Client: The target is a histidine kinase from Bacillota, possibly just one domain of it.

Target sequence: MDSIKLTLPTKPEYVSLARLTIASVANNMGFSIGDVEDLKVAVSEACTNALNHSKNTDTTYDLTYVVENNKLVFTVTDRGIGFEPETVAKPDLNGQQLGGFGLFIIKSLMDRVEIVSERGSGTSITMIKNLSTTHEI

Starting nanobody, numbered sequentially like the target: QVQLVESGGALVQPGGSLRLSCAASGFTTPILLARWYRQAPGKEREWVAGMVIYRGGKSYEDSVKGRFTISRDDARNTVYLQMNSLKPEDTAVYYCNVLDEGKYWGQGTQVTVSS

Predicted starting complex, target first:
């Protein structure tokens, strides 16, 4: 089980590094081109969420990519403002924040999404994508 | 009922151009993500291009980059694929796929590039 960890500055220009990393990892695992693109979209939305919810004192956020035999597990963790879990289940319909649309996209593209957040403590989004062409007995 | 209808597929000579359309109807929420896929006979469906509509980000498979352009008409829930400098290896059924609250596929439109 391989694990890759990144700590990125809370700046938009470094989101591309998260995308390049997930593309490399997913290609090596044998994900289809379409799934790699979905993973790139998902990690980009998760990183943007971390940027949008950071505090002035938060200069970085963390990514972890865990390679398993038939799935990729990746987590984006920030120490930002956080929120109550029930607000994630009912996104803001005012359309003011890209994070609401971003979380919806993530949930639609990934096989499983787990969100841990507490007001004042930050947010951790774990995303899981299974290999669609796994050859098992 | 939600429907996606692809159109614009045709027989065209190498070097030619086509514009595919994906007309969306029956959607009650905005389309957030659109993709084009293609499937040649006996092969798996492969991703060609994608657009994160609410943010305008576009991406392309390497073999079509610079030749194909994904776009949309904001007013009509219509997604386009402009295909220039077509090659025989672009021959396939092209499918659009969109994401709003669910994932939806069209029926496909045949593109044939042949001398």
């Amino acid at each position: 089980m391989d694990s890759i960890k990144l700590t990125l500055p809370t700046k938009p220009e470094y989101v591309s590094l998260a995308r390049l990393t997930i593309a490399s990892v997913a290609n090596n695992m044998g994900f289809s081109i379409g799934d790699v693109e979905d993973l790139k979209v998902a990690v980009s939305e998760a990183c943007t969420n971390a940027l949008n919810h950071s505090k002035n004192t938060d200069t970085t956020y963390d990514l972890t990519y865990v390679v398993e035999n038939n799935k990729l597990v990746f987590t984006v963790t920030d120490r930002g403002i956080g929120f109550e879990p029930e607000t994630v289940a009912k996104p803001d319909l005012n359309g003011q924040q890209l994070g609401g649309f971003g979380l919806f996209i993530i949930k639609s593209l990934m096989d499983r999404v787990e969100i841990v957040s507490e007001r004042g403590s930050g947010t951790s989004i774990t995303m899981i994508k299974n290999l669609s062409t796994t050859h098992e007995i | 009922q939600v429907q996606l209808v692809e159109s614009g597929g045709a027989l065209v000579q190498p070097g030619g151009s086509l514009r595919l359309s994906c007309a969306a109807s029956g959607f009650t929420t905005p389309i957030l993500l659109a993709r084009w896929y293609r499937q040649a006979p006996g092969k798996e469906r492969e991703w060609v291009a994608g657009m994160v509509i609410y943010r305008g980000g576009k991406s392309y498979e390497d073999s079509v980059k610079g030749r194909f352009t994904i776009s949309r008409d904001d007013a009509r829930n219509t997604v386009y694929l402009q295909m220039n400098s077509l090659k025989p290896e672009d021959t396939a059924v092209y499918y659009c796929n969109v994401l709003d609250e669910g994932k939806y596929w069209g029926q496909g439109t045949q593109v044939t590039v042949s001398s």

Consultant: Every structure and binding effect discussed here is computed; none is measured.

Client: The first round changes the nanobody by L33→N/Y54→N/L99→F. L33 rests on target L109, and L99 on target I105 and S108. Y54 hydrogen-bonds to target E45 and lies against L98, F101 and I105. What happens?

Consultant: A large predicted loss, with no reliable pose, so the start remains the running best. Asparagine probably covers that greasy surface poorly, but no single change can be blamed.

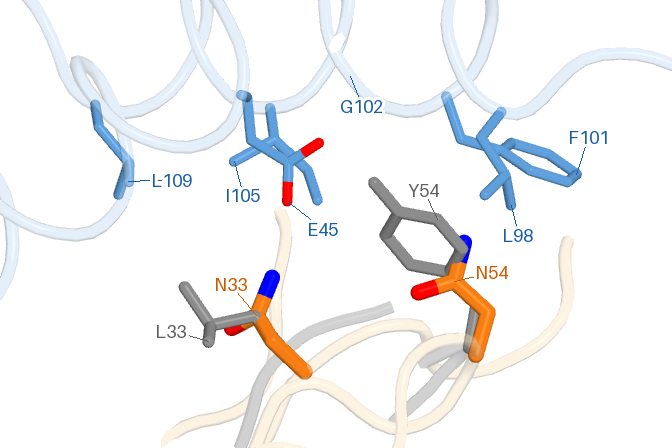
Y54→N and L33→N overlaid on the earlier pose near target E45, F101 and L109, with old side chains gray, new ones orange and target residues blue. Throughout, dashed lines are the polar contacts of just the one model drawn; the text follows the consensus of the predictions, so the two can differ.

Client: What about V52→W/R55→H/L99→Q? V52 touches target V41, R55 forms a salt bridge with target E45, and L99 meets target I105 and S108.

Consultant: Predicted affinity falls sharply, and the nanobody cannot be placed with confidence. Crowding by tryptophan, a weakened charge pair and a more polar residue 99 are all plausible causes.

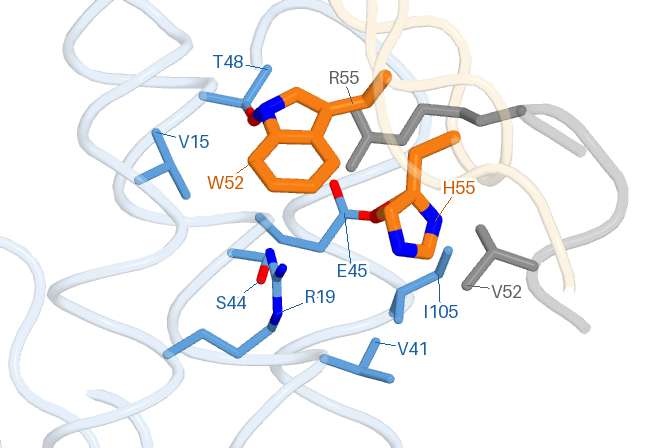
R55→H and V52→W near target V41 and E45.

Client: And L33→M/D100→E? L33 in CDR1 contacts target L109, while D100 in CDR3 grazes target F104.

Consultant: This is superior by the score and becomes the running best. M33 reaches target V41 as well as L109, E100 stays peripheral, and L99 loses target I105. Methionine's flexible reach may help, though neither change is tested alone.

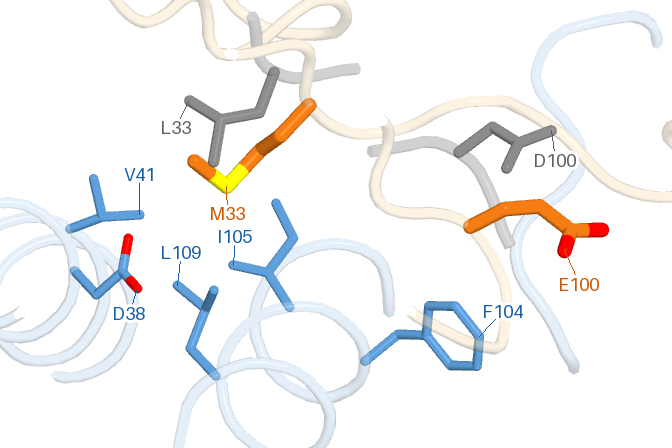
L33→M and D100→E near target V41, F104 and L109.

Client: Next is P30→I/Y54→L/S59→K. P30 sits against target D92, Y54 against target E45, F101 and I105, and S59 just brushes target E37.

Consultant: The set underperforms in silico and is dropped. I30 meets target L93 and K59 adds little, while L54 keeps only target F101. Losing tyrosine's hydrogen bond to E45 is a likely cost.

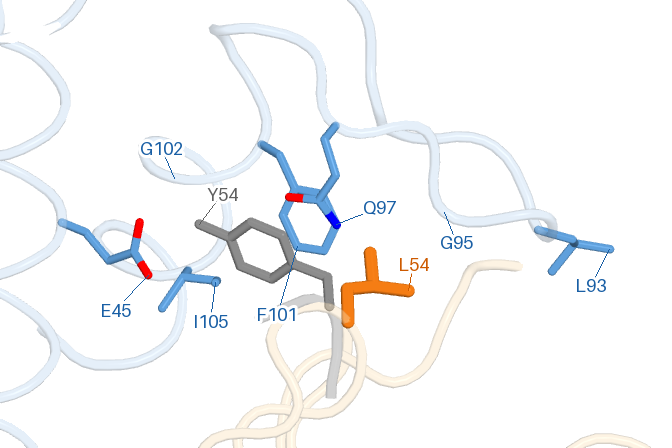
Y54→L near target E45, F101 and I105.

Client: How does R55→L/L99→T/K103→E fare? R55 pairs with target E45 and touches T48, L99 lies on target S108 and L109, and K103 is near the like-charged target K129.

Consultant: It is far inferior by the score, with no dependable pose. Any relief of repulsion at 103 is perhaps outweighed by the missing salt bridge and the smaller, polar threonine.

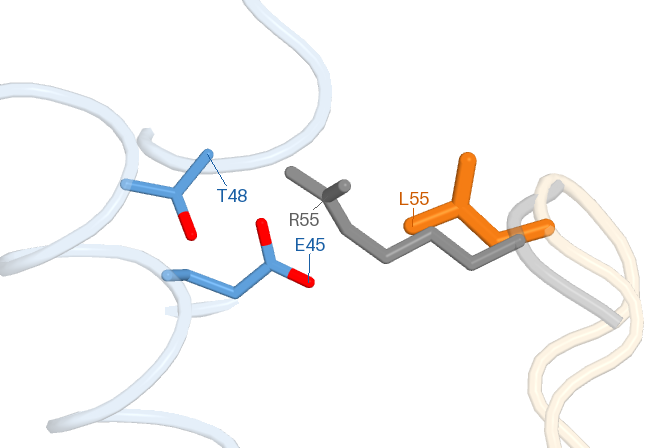
R55→L overlaid on the earlier pose near target E45 and T48.

Client: What of Y54→D alone, replacing the CDR2 tyrosine that hydrogen-bonds to target E45 and covers F101 and I105?

Consultant: It is expected to hurt. D54 retains only target F101, and new contacts with target K90 and P91 elsewhere do not compensate. This isolates position 54, where the ring and hydroxyl apparently suit a mixed greasy and acidic site better than a short acid does.

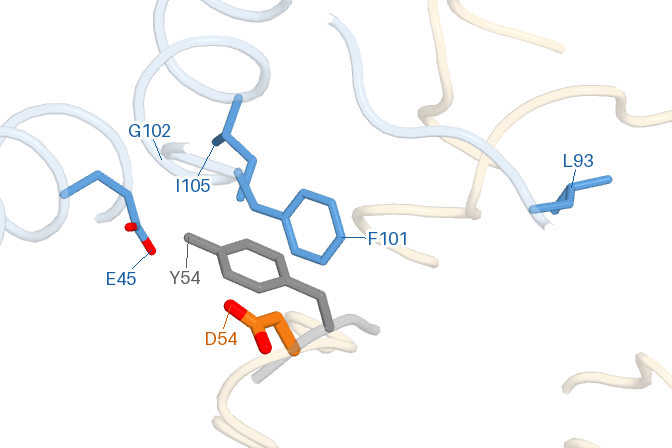
Y54→D near target E45, F101 and I105.

Client: And L99→I, where the CDR3 leucine rests on target S108 and L109?

Consultant: Predicted affinity rises, so I99 joins the running best. It touches the same residues, leaving the gain unexplained by contacts. Isoleucine's branching may simply fit this helix better.

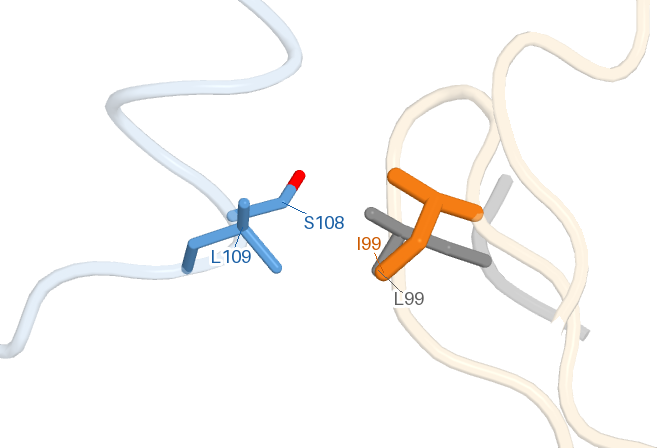
L99→I beside target S108 and L109.

Client: Now L32→Q/R35→G/K103→S. L32 nestles against target F101 and I105, R35 forms a salt bridge with target D38, and K103 skims target S108.

Consultant: The predicted loss is large, and no convincing pose emerges. Giving up hydrophobic packing and a charge pair together probably strips CDR1 of its hold.

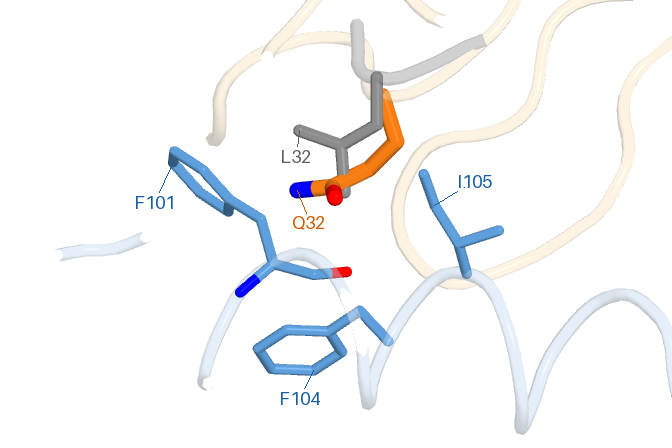
L32→Q overlaid on the earlier pose near target F101, F104 and I105.

Client: What follows from G57→T/K58→T/E101→Q? G57 and K58 in CDR2 have no lasting target contact, and E101 only grazes target S108.

Consultant: The variant outperforms the running best in silico and replaces it. Neither threonine engages the target, and Q101 merely brushes target F104, so the contacts offer no explanation.

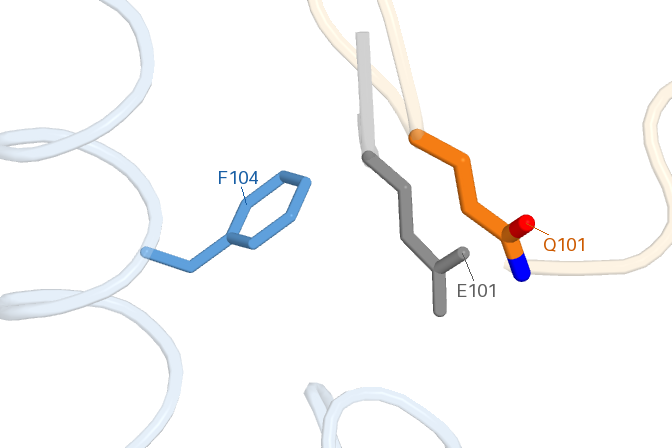
E101→Q near target F104.

Client: Consider P30→I/E100→Y. P30 now lacks a steady partner, and E100 lightly touches target F104.

Consultant: The prediction is essentially level, so the running best stands. I30 and Y100 only skim target L93 and F104, respectively. I99 gains target F104 while Y54 loses target L98, which may even out.

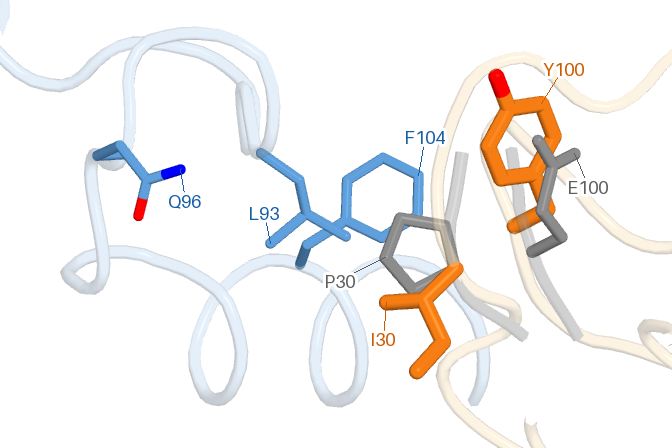
P30→I and E100→Y near target L93 and F104.

Client: How about L32→D/R35→Q/I99→T? L32 lies against target F101, F104 and I105, R35 pairs with target D38, and I99 contacts target S108 and L109.

Consultant: Predicted affinity falls steeply, and the nanobody docks differently. D32 pairs with target R19 but sits near the like-charged E37, Q35 meets target F101, and T99 barely reaches target E45. The original arrangement seems to need some of the replaced side chains.

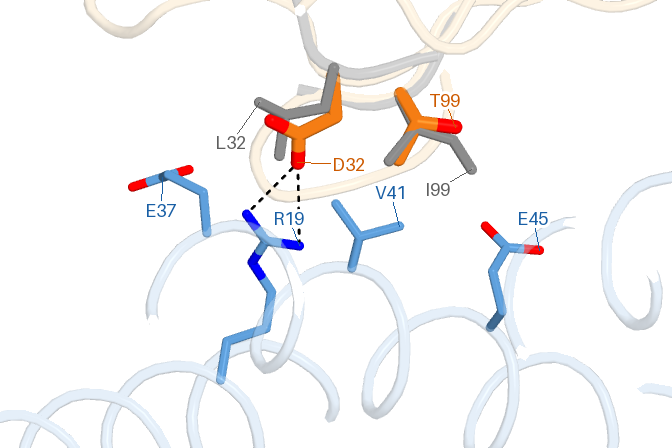
L32→D and I99→T near target R19, E37, V41 and E45, with the old binder overlaid on the new pose.

Client: And L32→Y/V52→K/R55→M? L32 occupies the target's F101, F104 and I105 patch, V52 touches target V41, and R55 pairs with target E45.

Consultant: These are expected to hurt badly, and no pose is trustworthy. Tyrosine may be too bulky, lysine brings charge to a greasy contact, and methionine cannot form the salt bridge. Their shares cannot be separated.

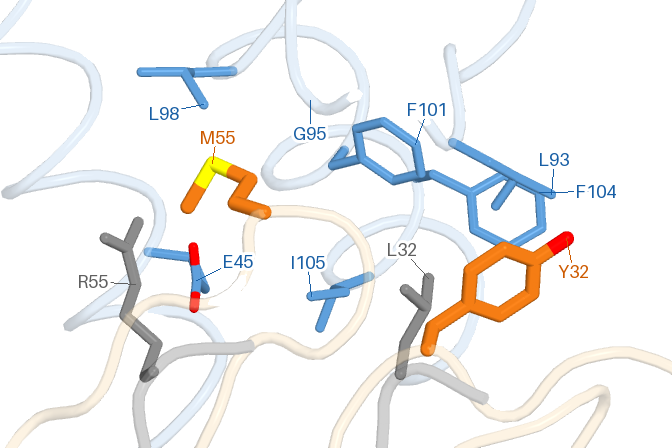
L32→Y and R55→M near target E45, F101, F104 and I105.

Client: What does Q101→D do, given that Q101 only brushes target F104?

Consultant: It is about even by the score, and Q101 stays. D101 grazes target S108 instead. An acid seems tolerated here, so removing charge at 101 probably does not explain the earlier gain.

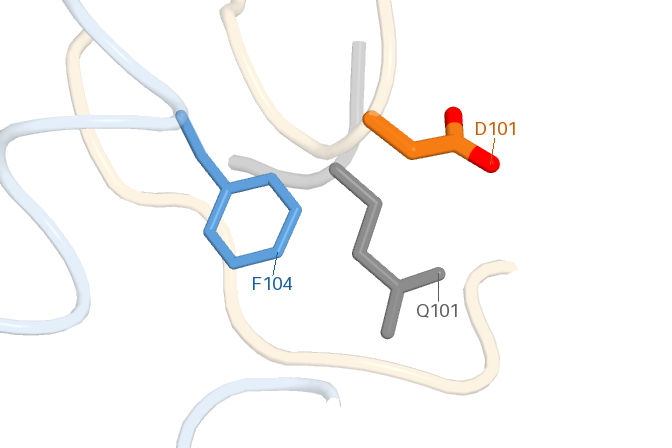
Q101→D near target F104.

Client: Next, V52→L/I53→L/E100→S. V52 contacts target V41, I53 has no steady partner, and E100 skims target F104.

Consultant: A predicted gain, and all are carried forward. L52 spans target V41 and I105, while L53 and S100 contribute little direct contact. I99 picks up target I105, though M33 loses target V41 and I105, and Y54 loses target L98. Leucine may fill the space at 52 better, but it is not tested alone.

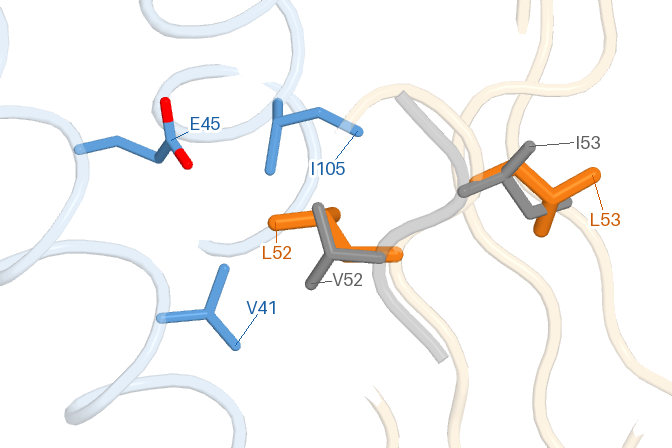
V52→L and I53→L near target V41, E45 and I105.

Client: What about G102→L, at a CDR3 glycine with no lasting target contact?

Consultant: Predicted affinity holds roughly steady, and the glycine is kept. The leucine finds no partner either, which presumably accounts for it.

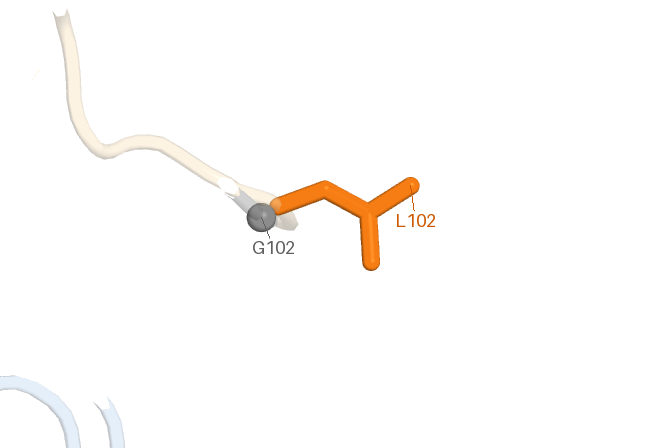
G102→L, with no target residue near enough to draw.

Client: And P30→L/R35→K/Y54→L? P30 has no steady contact, R35 pairs with target D38, and Y54 engages target E45, F101 and I105.

Consultant: This underperforms heavily in silico. L30 gains a backbone hydrogen bond to target L93 and touches F101, and K35 preserves the salt bridge. But L54 again keeps only target F101, and I99 loses target I105. The missing tyrosine is a reasonable suspect, though the other changes may contribute.

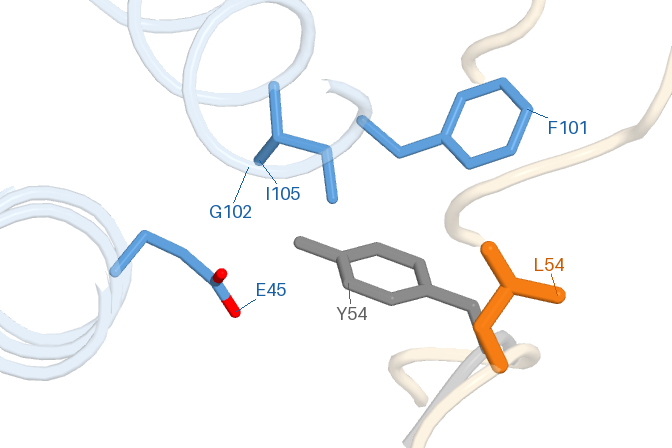
Y54→L near target E45, F101 and I105.

Client: Which design comes out best overall?

Consultant: The one carrying L33→M/V52→L/I53→L/G57→T/K58→T/L99→I/D100→S/E101→Q. It is far superior to the start by the score, with a confidently predicted interface.

Its sequence: QVQLVESGGALVQPGGSLRLSCAASGFTTPILMARWYRQAPGKEREWVAGMLLYRGTTSYEDSVKGRFTISRDDARNTVYLQMNSLKPEDTAVYYCNVISQGKYWGQGTQVTVSS

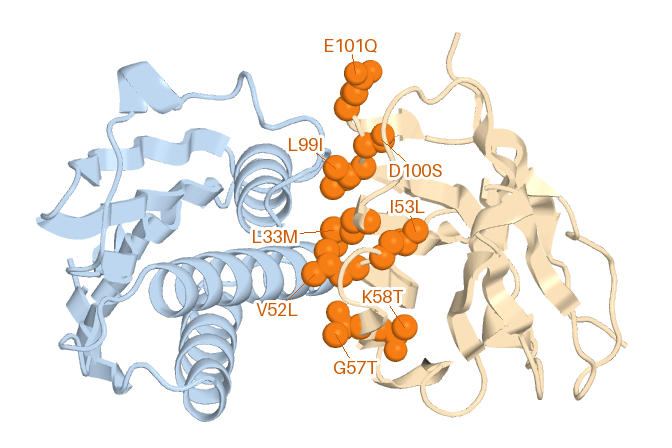
The whole final complex, with the target pale blue, the binder pale orange and side chains that differ from the start as orange spheres.

Client: What does this target want from a binder?

Consultant: The predictions favor medium-sized hydrophobic side chains, L32, M33, L52 and I99, over the target's helical patch of V41, F101, F104, I105 and L109. They favor tyrosine at 54, hydrogen-bonding to target E45 while covering F101 and I105, and arginines at 35 and 55 to pair with target D38 and E45. Single changes directly support only Y54 and I99.

Around this core, binder K103 hydrogen-bonds to the backbone of target S108. The untested framework residues W47 and E61 meet target I33, and binder R45 meets target I137. Binder positions 100 to 102 appear tolerant.

The predictions argue against replacing Y54 and, judging from combined changes, against polar or bulky aromatic residues at 32, 52 and 99 or giving up either salt bridge.